# Side-chain changes in a minibinder against a Psychroflexus DUF4296 protein

A methionine on one helix of the target, a DUF4296 domain-containing protein from Psychroflexus, lies amid a hydrophobic patch bordered by loops and charged residues. A 65-residue minibinder is modelled against this site. All structures and binding effects described here are computed rather than measured.

Target sequence: MRSYIFVVVFVLIFTSCQDLKTPKKPNPLLSPAKMEAILTDLVVLDAMISVNNFRIDNLQISLPDFIYEKHDIDSANLAKNIEYYNSLYEQNTEIYENVKTNIEKIKQRVEEKRRKIDSTERIKKELNREKDSLNRK

Starting binder: SPDDKPVGEMTREELIEEMARLYGKPYSEMTGKDKIRVGIKPGVKIEELSYEFLEFVVFLLILLN

A model of the two together, with the target as the first chain:
């Protein structure tokens, strides 16, 4: 008789201690594709600021606000969505793998656009050198 | 279609025109919200934009499109 009491109490303890919180969905909830696009844009912006020794001019600059306006979000909502997806390990991993893929595509665009720019610039510089040579004769 | 002219070889006027083309609206018609969407504070006049900032914005818009 008393062993059944311990078994019942043990079962009740297990059933009452299960606090499986479903993560709170932010409002608005951003789709995984939207998250990927926003995070990609923020990474590209950060990289460009870092490599250009960019001086923030208080009259000109509204960074990263232009990314937020482009996507119709604010920083508070983005932070809540990041927190939400961080609680969803498998989905969060997929989002960040897709962001890395997007960055590789953008690196190809940088290489293509830079190579065209460098080639055109070299040609113009060489033509100018040849032109200046003619003036010395 | 736009020229393949390098962003670094563009004049100030060419950069302003390219920014407008990439965004889809001339700067004179941009609202404060439009200006934010190209990285500019509302109320900033065209003559207040530095050449270095215009070059940065144009290249950024190319990469994000």
């Amino acid at each position: 008789m008393r062993s059944y009491i311990f078994v019942v109490v043990f079962v009740l303890i297990f059933t009452s201690c299960q606090d499986l919180k479903t993560p709170k969905k932010p409002n608005p909830l951003l789709s995984p594709a939207k998250m990927e696009a926003i995070l990609t844009d923020l990474v590209v912006l950060d990289a460009m600021i870092s490599v250009n020794n960019f001086r923030i001019d208080n009259l000109q600059i509204s960074l990263p606000d232009f990314i937020y306006e482009k996507h119709d979000i604010d920083s508070a909502n983005l932070a809540k969505n990041i927190e939400y997806y961080n609680s969803l390990y498998e989905q969060n991993t997929e989002i960040y793998e897709n962001v890395k893929t997007n960055i590789e595509k953008i690196k190809q665009r940088v290489e293509e656009k830079r190579r065209k720019i460098d080639s055109t610039e070299r040609i113009k510089k060489e033509l100018n050198r040849e032109k200046d040579s003619l003036n010395r004769k | 279609s736009p020229d393949d002219k390098p962003v670094g070889e563009m004049t100030r006027e060419e950069l302003i025109e390219e920014m407008a083309r990439l965004y889809g609206k001339p700067y004179s018609e941009m609202t404060g919200k439009d200006k934010i969407r190209v990285g500019i504070k509302p109320g900033v006049k065209i003559e207040e934009l530095s050449y270095e900032f215009l070059e940065f914005v144009v290249f950024l818009l190319i990469l994000l499109n």

Initially, the binder's third helix covers target Met48 and its neighbours, its second helix meets target Asp65 and Glu69, and the intervening loop follows target Asn58 to Ser62. Every change below is to the binder, and each mutant is built from, and compared with, the best design so far.

## K41L + E48D + I62V

Binder Lys41 hydrogen-bonds to the backbone of target Asn58 and Gln60. Glu48, in the same binder loop, bonds through its backbone to target Gln60, as third-helix Ile62 does to target Arg109. In the model, these changes seem highly unfavorable to binding. No reliable complex emerges, and their effects cannot be separated.

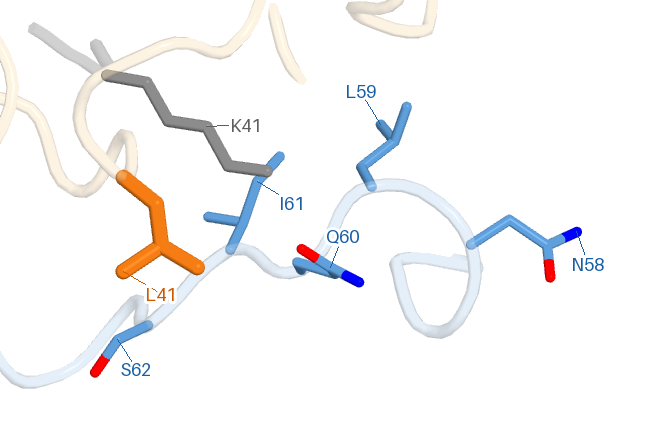
K41L beside target Asn58 to Ser62, with the old side chain gray, the new one orange and target residues blue. Throughout, dashed lines are the polar contacts of just the one model drawn; some don't hold up in repeat predictions, and the text doesn't count them.

## I36Q + V38I

In the binder's second helix, Ile36 rests against target Asp65 and Glu69, while Val38 grazes target Phe66. The pair sharply reduces predicted binding and leaves the binder's placement uncertain. Added polarity at 36 or bulk at 38 could be responsible.

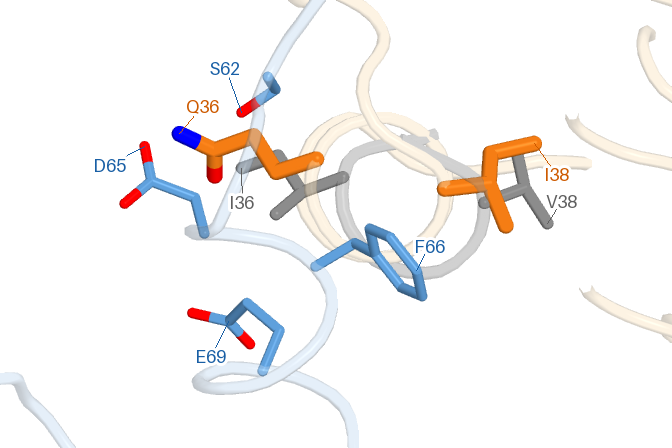
I36Q + V38I, overlaid on the earlier pose, near target Asp65, Phe66 and Glu69.

## K33R + V44D + S50N

The binder's second-helix Lys33 leans on target Glu69. Of its loop residues, Val44 has no lasting partner and Ser50 brushes target Gln60. This mutant plausibly binds much worse in the model, with no dependable pose. A charge replacing valine might unsettle the loop.

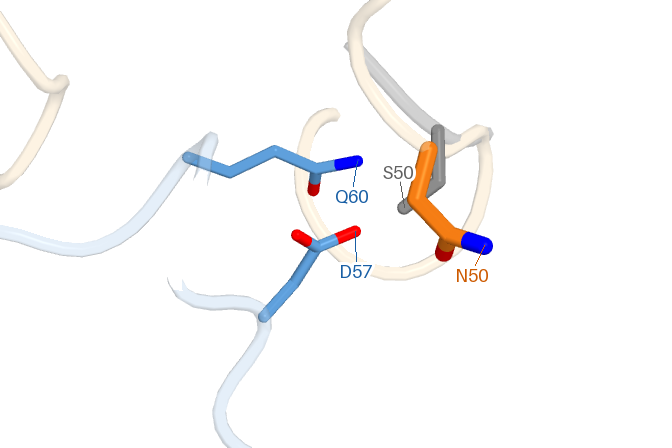
S50N, overlaid on the earlier pose, near target Asp57 and Gln60.

## R21K

Arg21, in the binder's first helix, makes no sustained target contact. With lysine here, predicted affinity falls. Lysine also stays clear, while binder Arg37 loses its hydrogen bond to the backbone of target Glu69, suggesting an indirect effect.

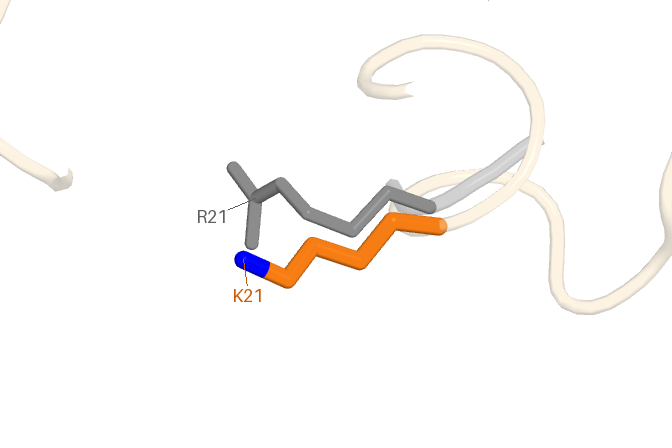
R21K, with no target residue near enough to draw.

## G39R + N65H

Binder loop residue Gly39 pairs backbone to backbone with target Ser62, and terminal Asn65 skims target Arg109. The modelled mutant appears to be a far weaker binder and finds no clear placement. Such close backbone approach may leave little room for arginine, although neither change is tested alone.

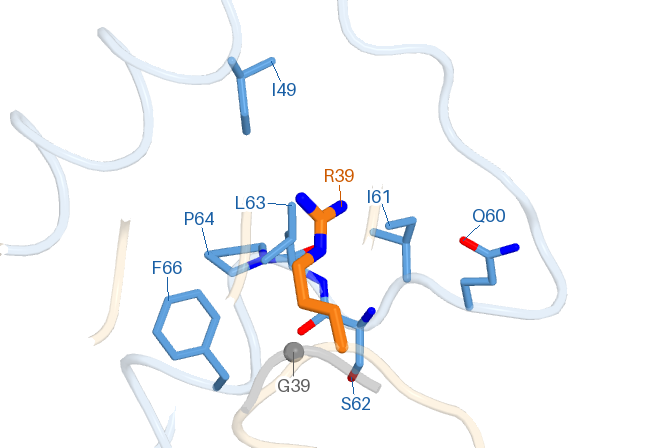
G39R, overlaid on the earlier pose, near target Gln60 to Pro64.

## K41P

Besides hydrogen-bonding, binder Lys41 lies against target Leu59 and Ile61. The proline mutant is expected to bind much more weakly, and no credible complex forms. Like leucine earlier, proline cannot provide the side-chain bond to target Asn58, which may explain both results. It also constrains the backbone.

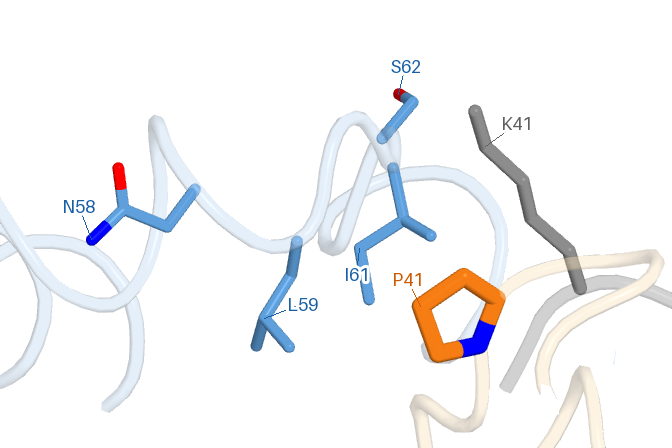
K41P beside target Asn58, Leu59, Ile61 and Ser62.

## E48R + F53Y + L63K

Binder Glu48 bonds to target Gln60. On the binder's third helix, Phe53 contacts target Phe54, Gln60 and Ile61, and Leu63 contacts target Val44, Met48 and Val110. The combination seems strongly unfavorable to computed binding, leaving the pose unresolved. Burying lysine in a hydrophobic patch near target Arg109 is one likely cost.

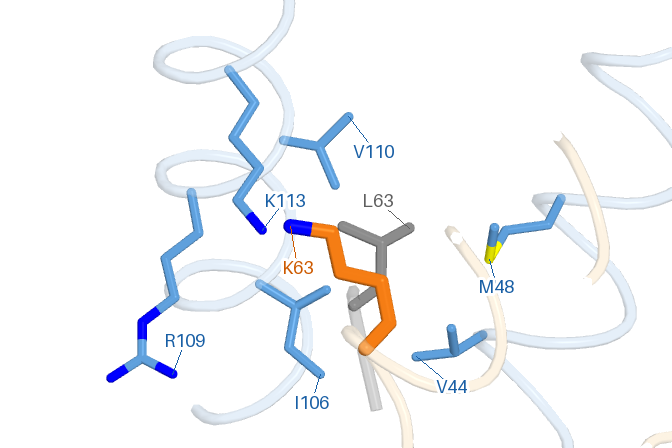
L63K among target Val44, Met48, Arg109 and Val110.

## I40L + L49M + F56S

Binder loop residues Ile40 and Leu49 both reach target Gln60, the former only just, while third-helix Phe56 covers target Met48, Ile49 and Asn52. These changes reduce predicted binding, and no trustworthy pose remains. Small, polar serine probably leaves that surface poorly covered.

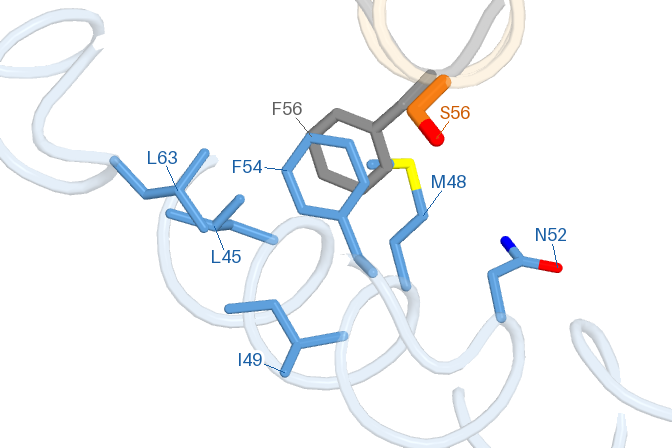
F56S near target Met48, Ile49 and Asn52.

## V38T + F56L + L64T

Binder Val38 grazes target Phe66, Phe56 covers target Met48, and third-helix Leu64 meets target Asp41, Val44 and Phe66. The model suggests much worse binding and gives no firm arrangement. Every change trims hydrophobic surface, which may be the shared problem.

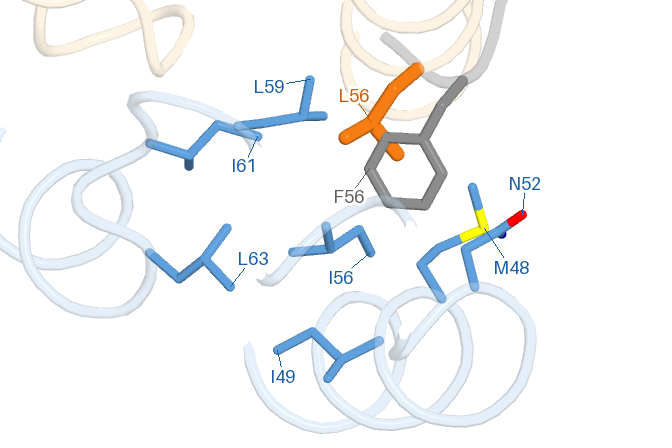
F56L near target Met48, Ile49 and Asn52.

## D4R

Asp4, in the binder's opening loop, only brushes target Lys116. With its charge reversed, predicted affinity falls steeply and docking becomes uncertain. Repulsion from this lysine-rich stretch of the target is a plausible cause.

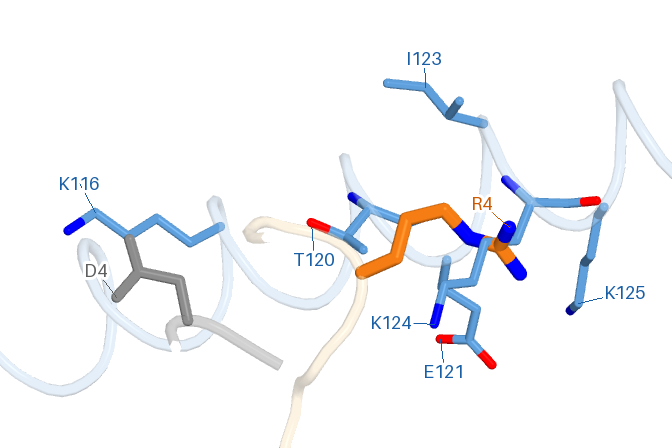
D4R, overlaid on the earlier pose, near target Lys116, Lys124 and Lys125.

## E9D + R37P + L49R

Binder loop residue Glu9 forms a salt bridge with target Lys124, as second-helix Arg37 does with target Asp72, and Leu49 touches target Gln60. The modelled mutant looks far weaker as a binder, with no convincing pose. Proline removes a charge and may disrupt the helix, but its share is unknown.

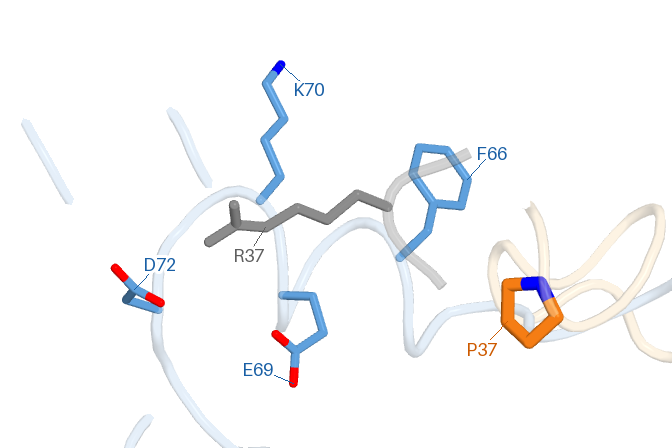
R37P, overlaid on the earlier pose, near target Glu69, Lys70 and Asp72.

## I46L + F53L + F59L

Binder loop residue Ile46 has no persistent partner. On the binder's third helix, Phe53 meets target Phe54, Gln60 and Ile61, and Phe59 meets target Met48 and Lys113. The mutant is expected to bind more strongly, and all its changes are carried forward.

Binder Leu46 remains free, Leu53 keeps target Phe54 and Gln60, and Leu59 now reaches target Ile117. Binder Val7 and Gly8 gain backbone bonds to target Lys116 and Asp118 respectively, while Arg37 and Ile62 lose their hydrogen bonds. Smaller hydrophobic side chains may let the binder settle differently, though no single change can be credited.

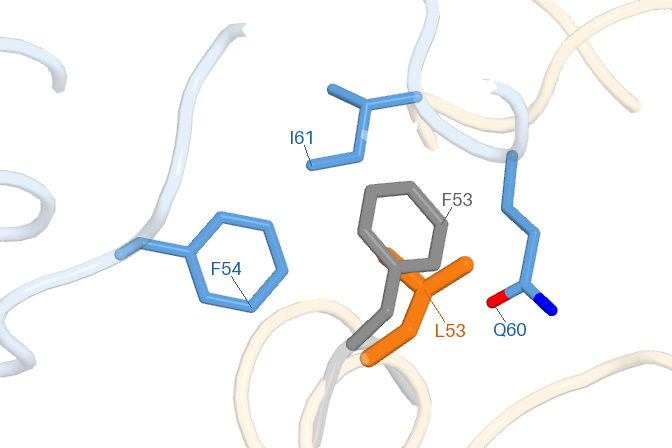
F53L beside target Phe54, Gln60 and Ile61.

## V38A

Binder Val38 still makes only glancing contact with target Phe66. Alanine seems very unfavorable to predicted binding here. It keeps that contact, and binder Leu60 and Leu61 gain packing, but the Gly8 bond to target Asp118 and the Arg37 salt bridge to target Glu69 disappear. The binder may have shifted.

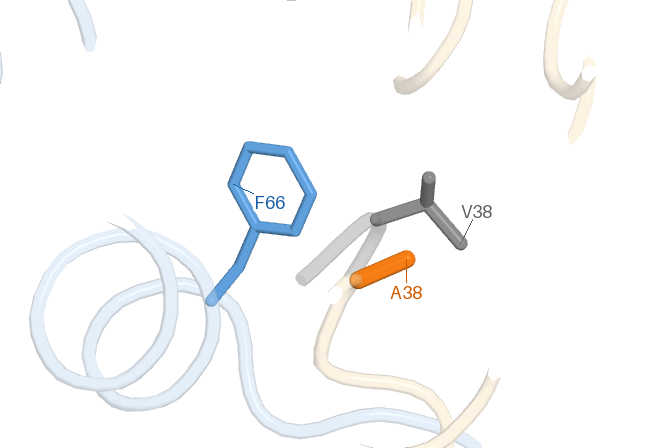
V38A near target Phe66, with the old binder overlaid on the new pose.

## I62A + L63M

Binder Ile62 now lies against target Lys113 and Lys116, and Leu63 against target Val44, Met48 and Ile123. The changes greatly reduce computed binding. Binder Met63 retains the hydrophobic patch, but Ala62 merely skims target Arg109, and Val7, Gly8 and Glu18 lose contacts around target Lys116. Isoleucine may help brace that region.

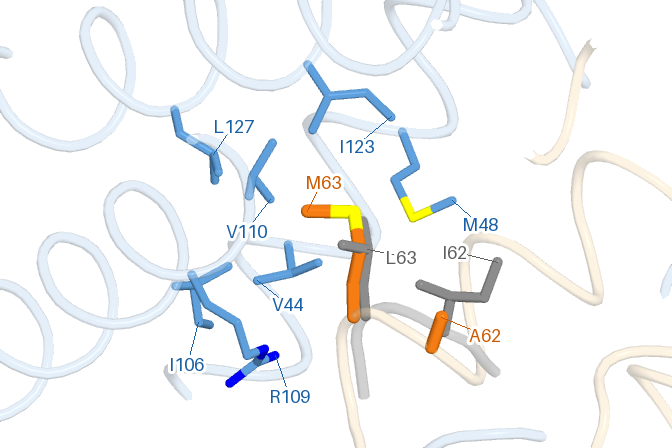
I62A + L63M near target Val44, Met48, Arg109 and Val110.

## L49N + L59W

Binder Leu49 lightly touches target Gln60, and Leu59 sits against target Ile117. This mutant plausibly binds far worse in the model, which cannot place it reliably. Tryptophan may be too bulky, consistent with the earlier exchange of phenylalanine for leucine, although asparagine could also contribute.

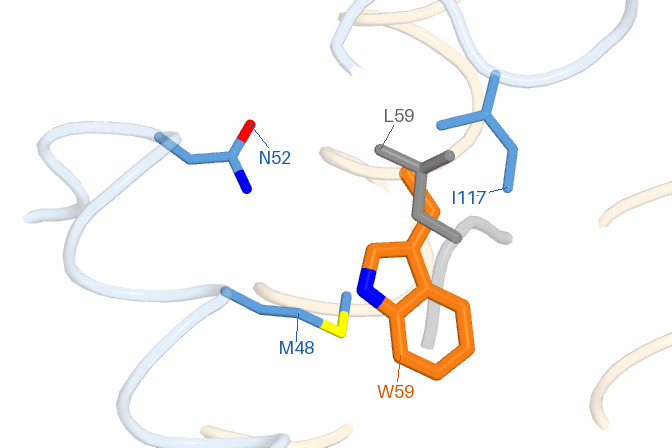
L59W, overlaid on the earlier pose, near target Met48, Asn52 and Ile117.

## Y23F

Tyr23, in the binder's first helix, has no regular target contact. On removing its hydroxyl, predicted affinity rises, and the change is kept. Phenylalanine also stays off the target, so the contacts do not explain the gain.

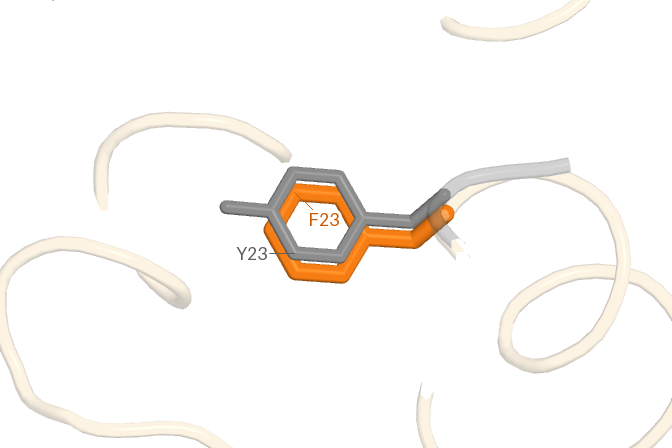
Y23F, with no target residue within drawing range.

## P6V + E18R

Binder loop residue Pro6 skirts target Arg115, Lys116 and Asp118, while first-helix Glu18 forms a salt bridge with target Lys116. The modelled mutant appears to bind much more weakly. Binder Val6 reaches target Ile117, but Arg18 has no partner, and Asp3 and Val7 release target Lys116. Charge reversal probably contributes.

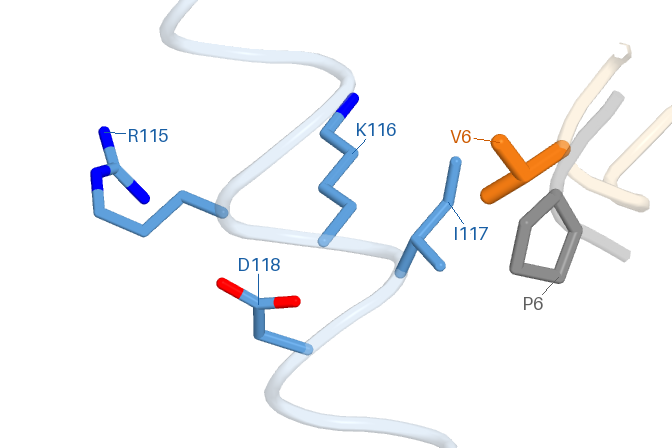
P6V beside target Arg115 to Asp118.

## R37Q + E48D + L53K

Binder Arg37 lies along target Glu69 and Lys70, Glu48 bonds to target Gln60, and Leu53 contacts target Gln60 and Ile61. Far weaker binding is expected. Binder Gln37 and Asp48 make only faint contacts, Lys53 meets target Leu59 and Ile61, and Gly39 loses its bond to target Ser62. A charge against these hydrophobic residues may disturb the loop pairing.

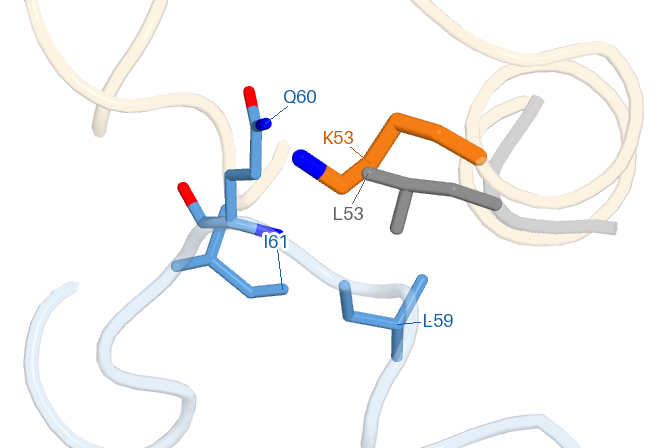
L53K beside target Leu59, Gln60 and Ile61.

## I36L + V38A

Binder Ile36 rests on target Asp65 and Glu69, with Val38 at the edge of target Phe66. Together the changes seem favorable to predicted binding, and both are retained. Their own partners stay the same. Binder Leu59 adds target Met48 and Ile123, although Glu48 loses its bond and Arg37 approaches the like-charged target Lys70. Since V38A alone fared badly, its effect probably depends on Leu36 or the intervening Y23F.

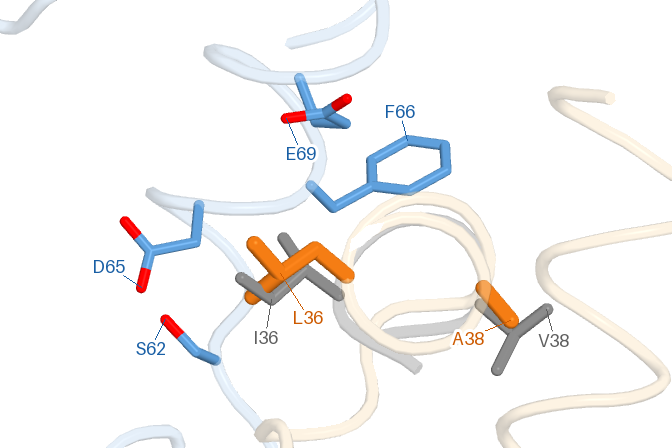
I36L + V38A near target Asp65, Phe66 and Glu69.

## The resulting design

The best design overall carries Y23F + I36L + V38A + I46L + F53L + F59L. It is predicted to bind far better than the starting binder, with a confidently modelled interface.

Final binder: SPDDKPVGEMTREELIEEMARLFGKPYSEMTGKDKLRAGIKPGVKLEELSYELLEFVVLLLILLN

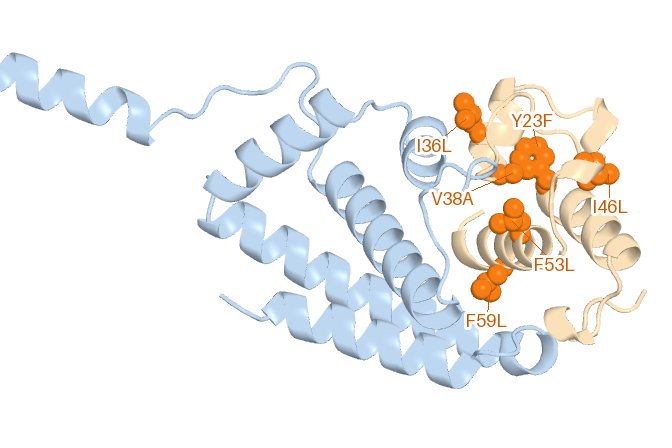
The final complex, with the target pale blue, the binder pale orange and changed side chains as orange spheres.

## What the target asks of a binder

The predictions favor a hydrophobic third helix, with binder Phe56 and leucines 59, 60, 63 and 64 covering the patch around target Val44, Met48 and Phe66. Leucine suits binder position 53, beside target Phe54 and Ile61, and isoleucine suits 62, near target Lys116.

Around this core, they favor binder Gly39 and Lys41 for pairing with the target loop from Asn58 to Ser62, Lys33 opposite target Glu69, and Glu18 with the opening loop's backbone holding target Lys116. Binder Leu36 and Ala38 are supported only as a pair, and Phe23 helps without direct contact.

The predictions disfavor proline at binder position 41 and arginine at 4. On weaker evidence from combined changes, they also argue against arginine at 18 or 39, lysine at 53 or 63, smaller side chains at 56, 62 or 64, and tryptophan at 59.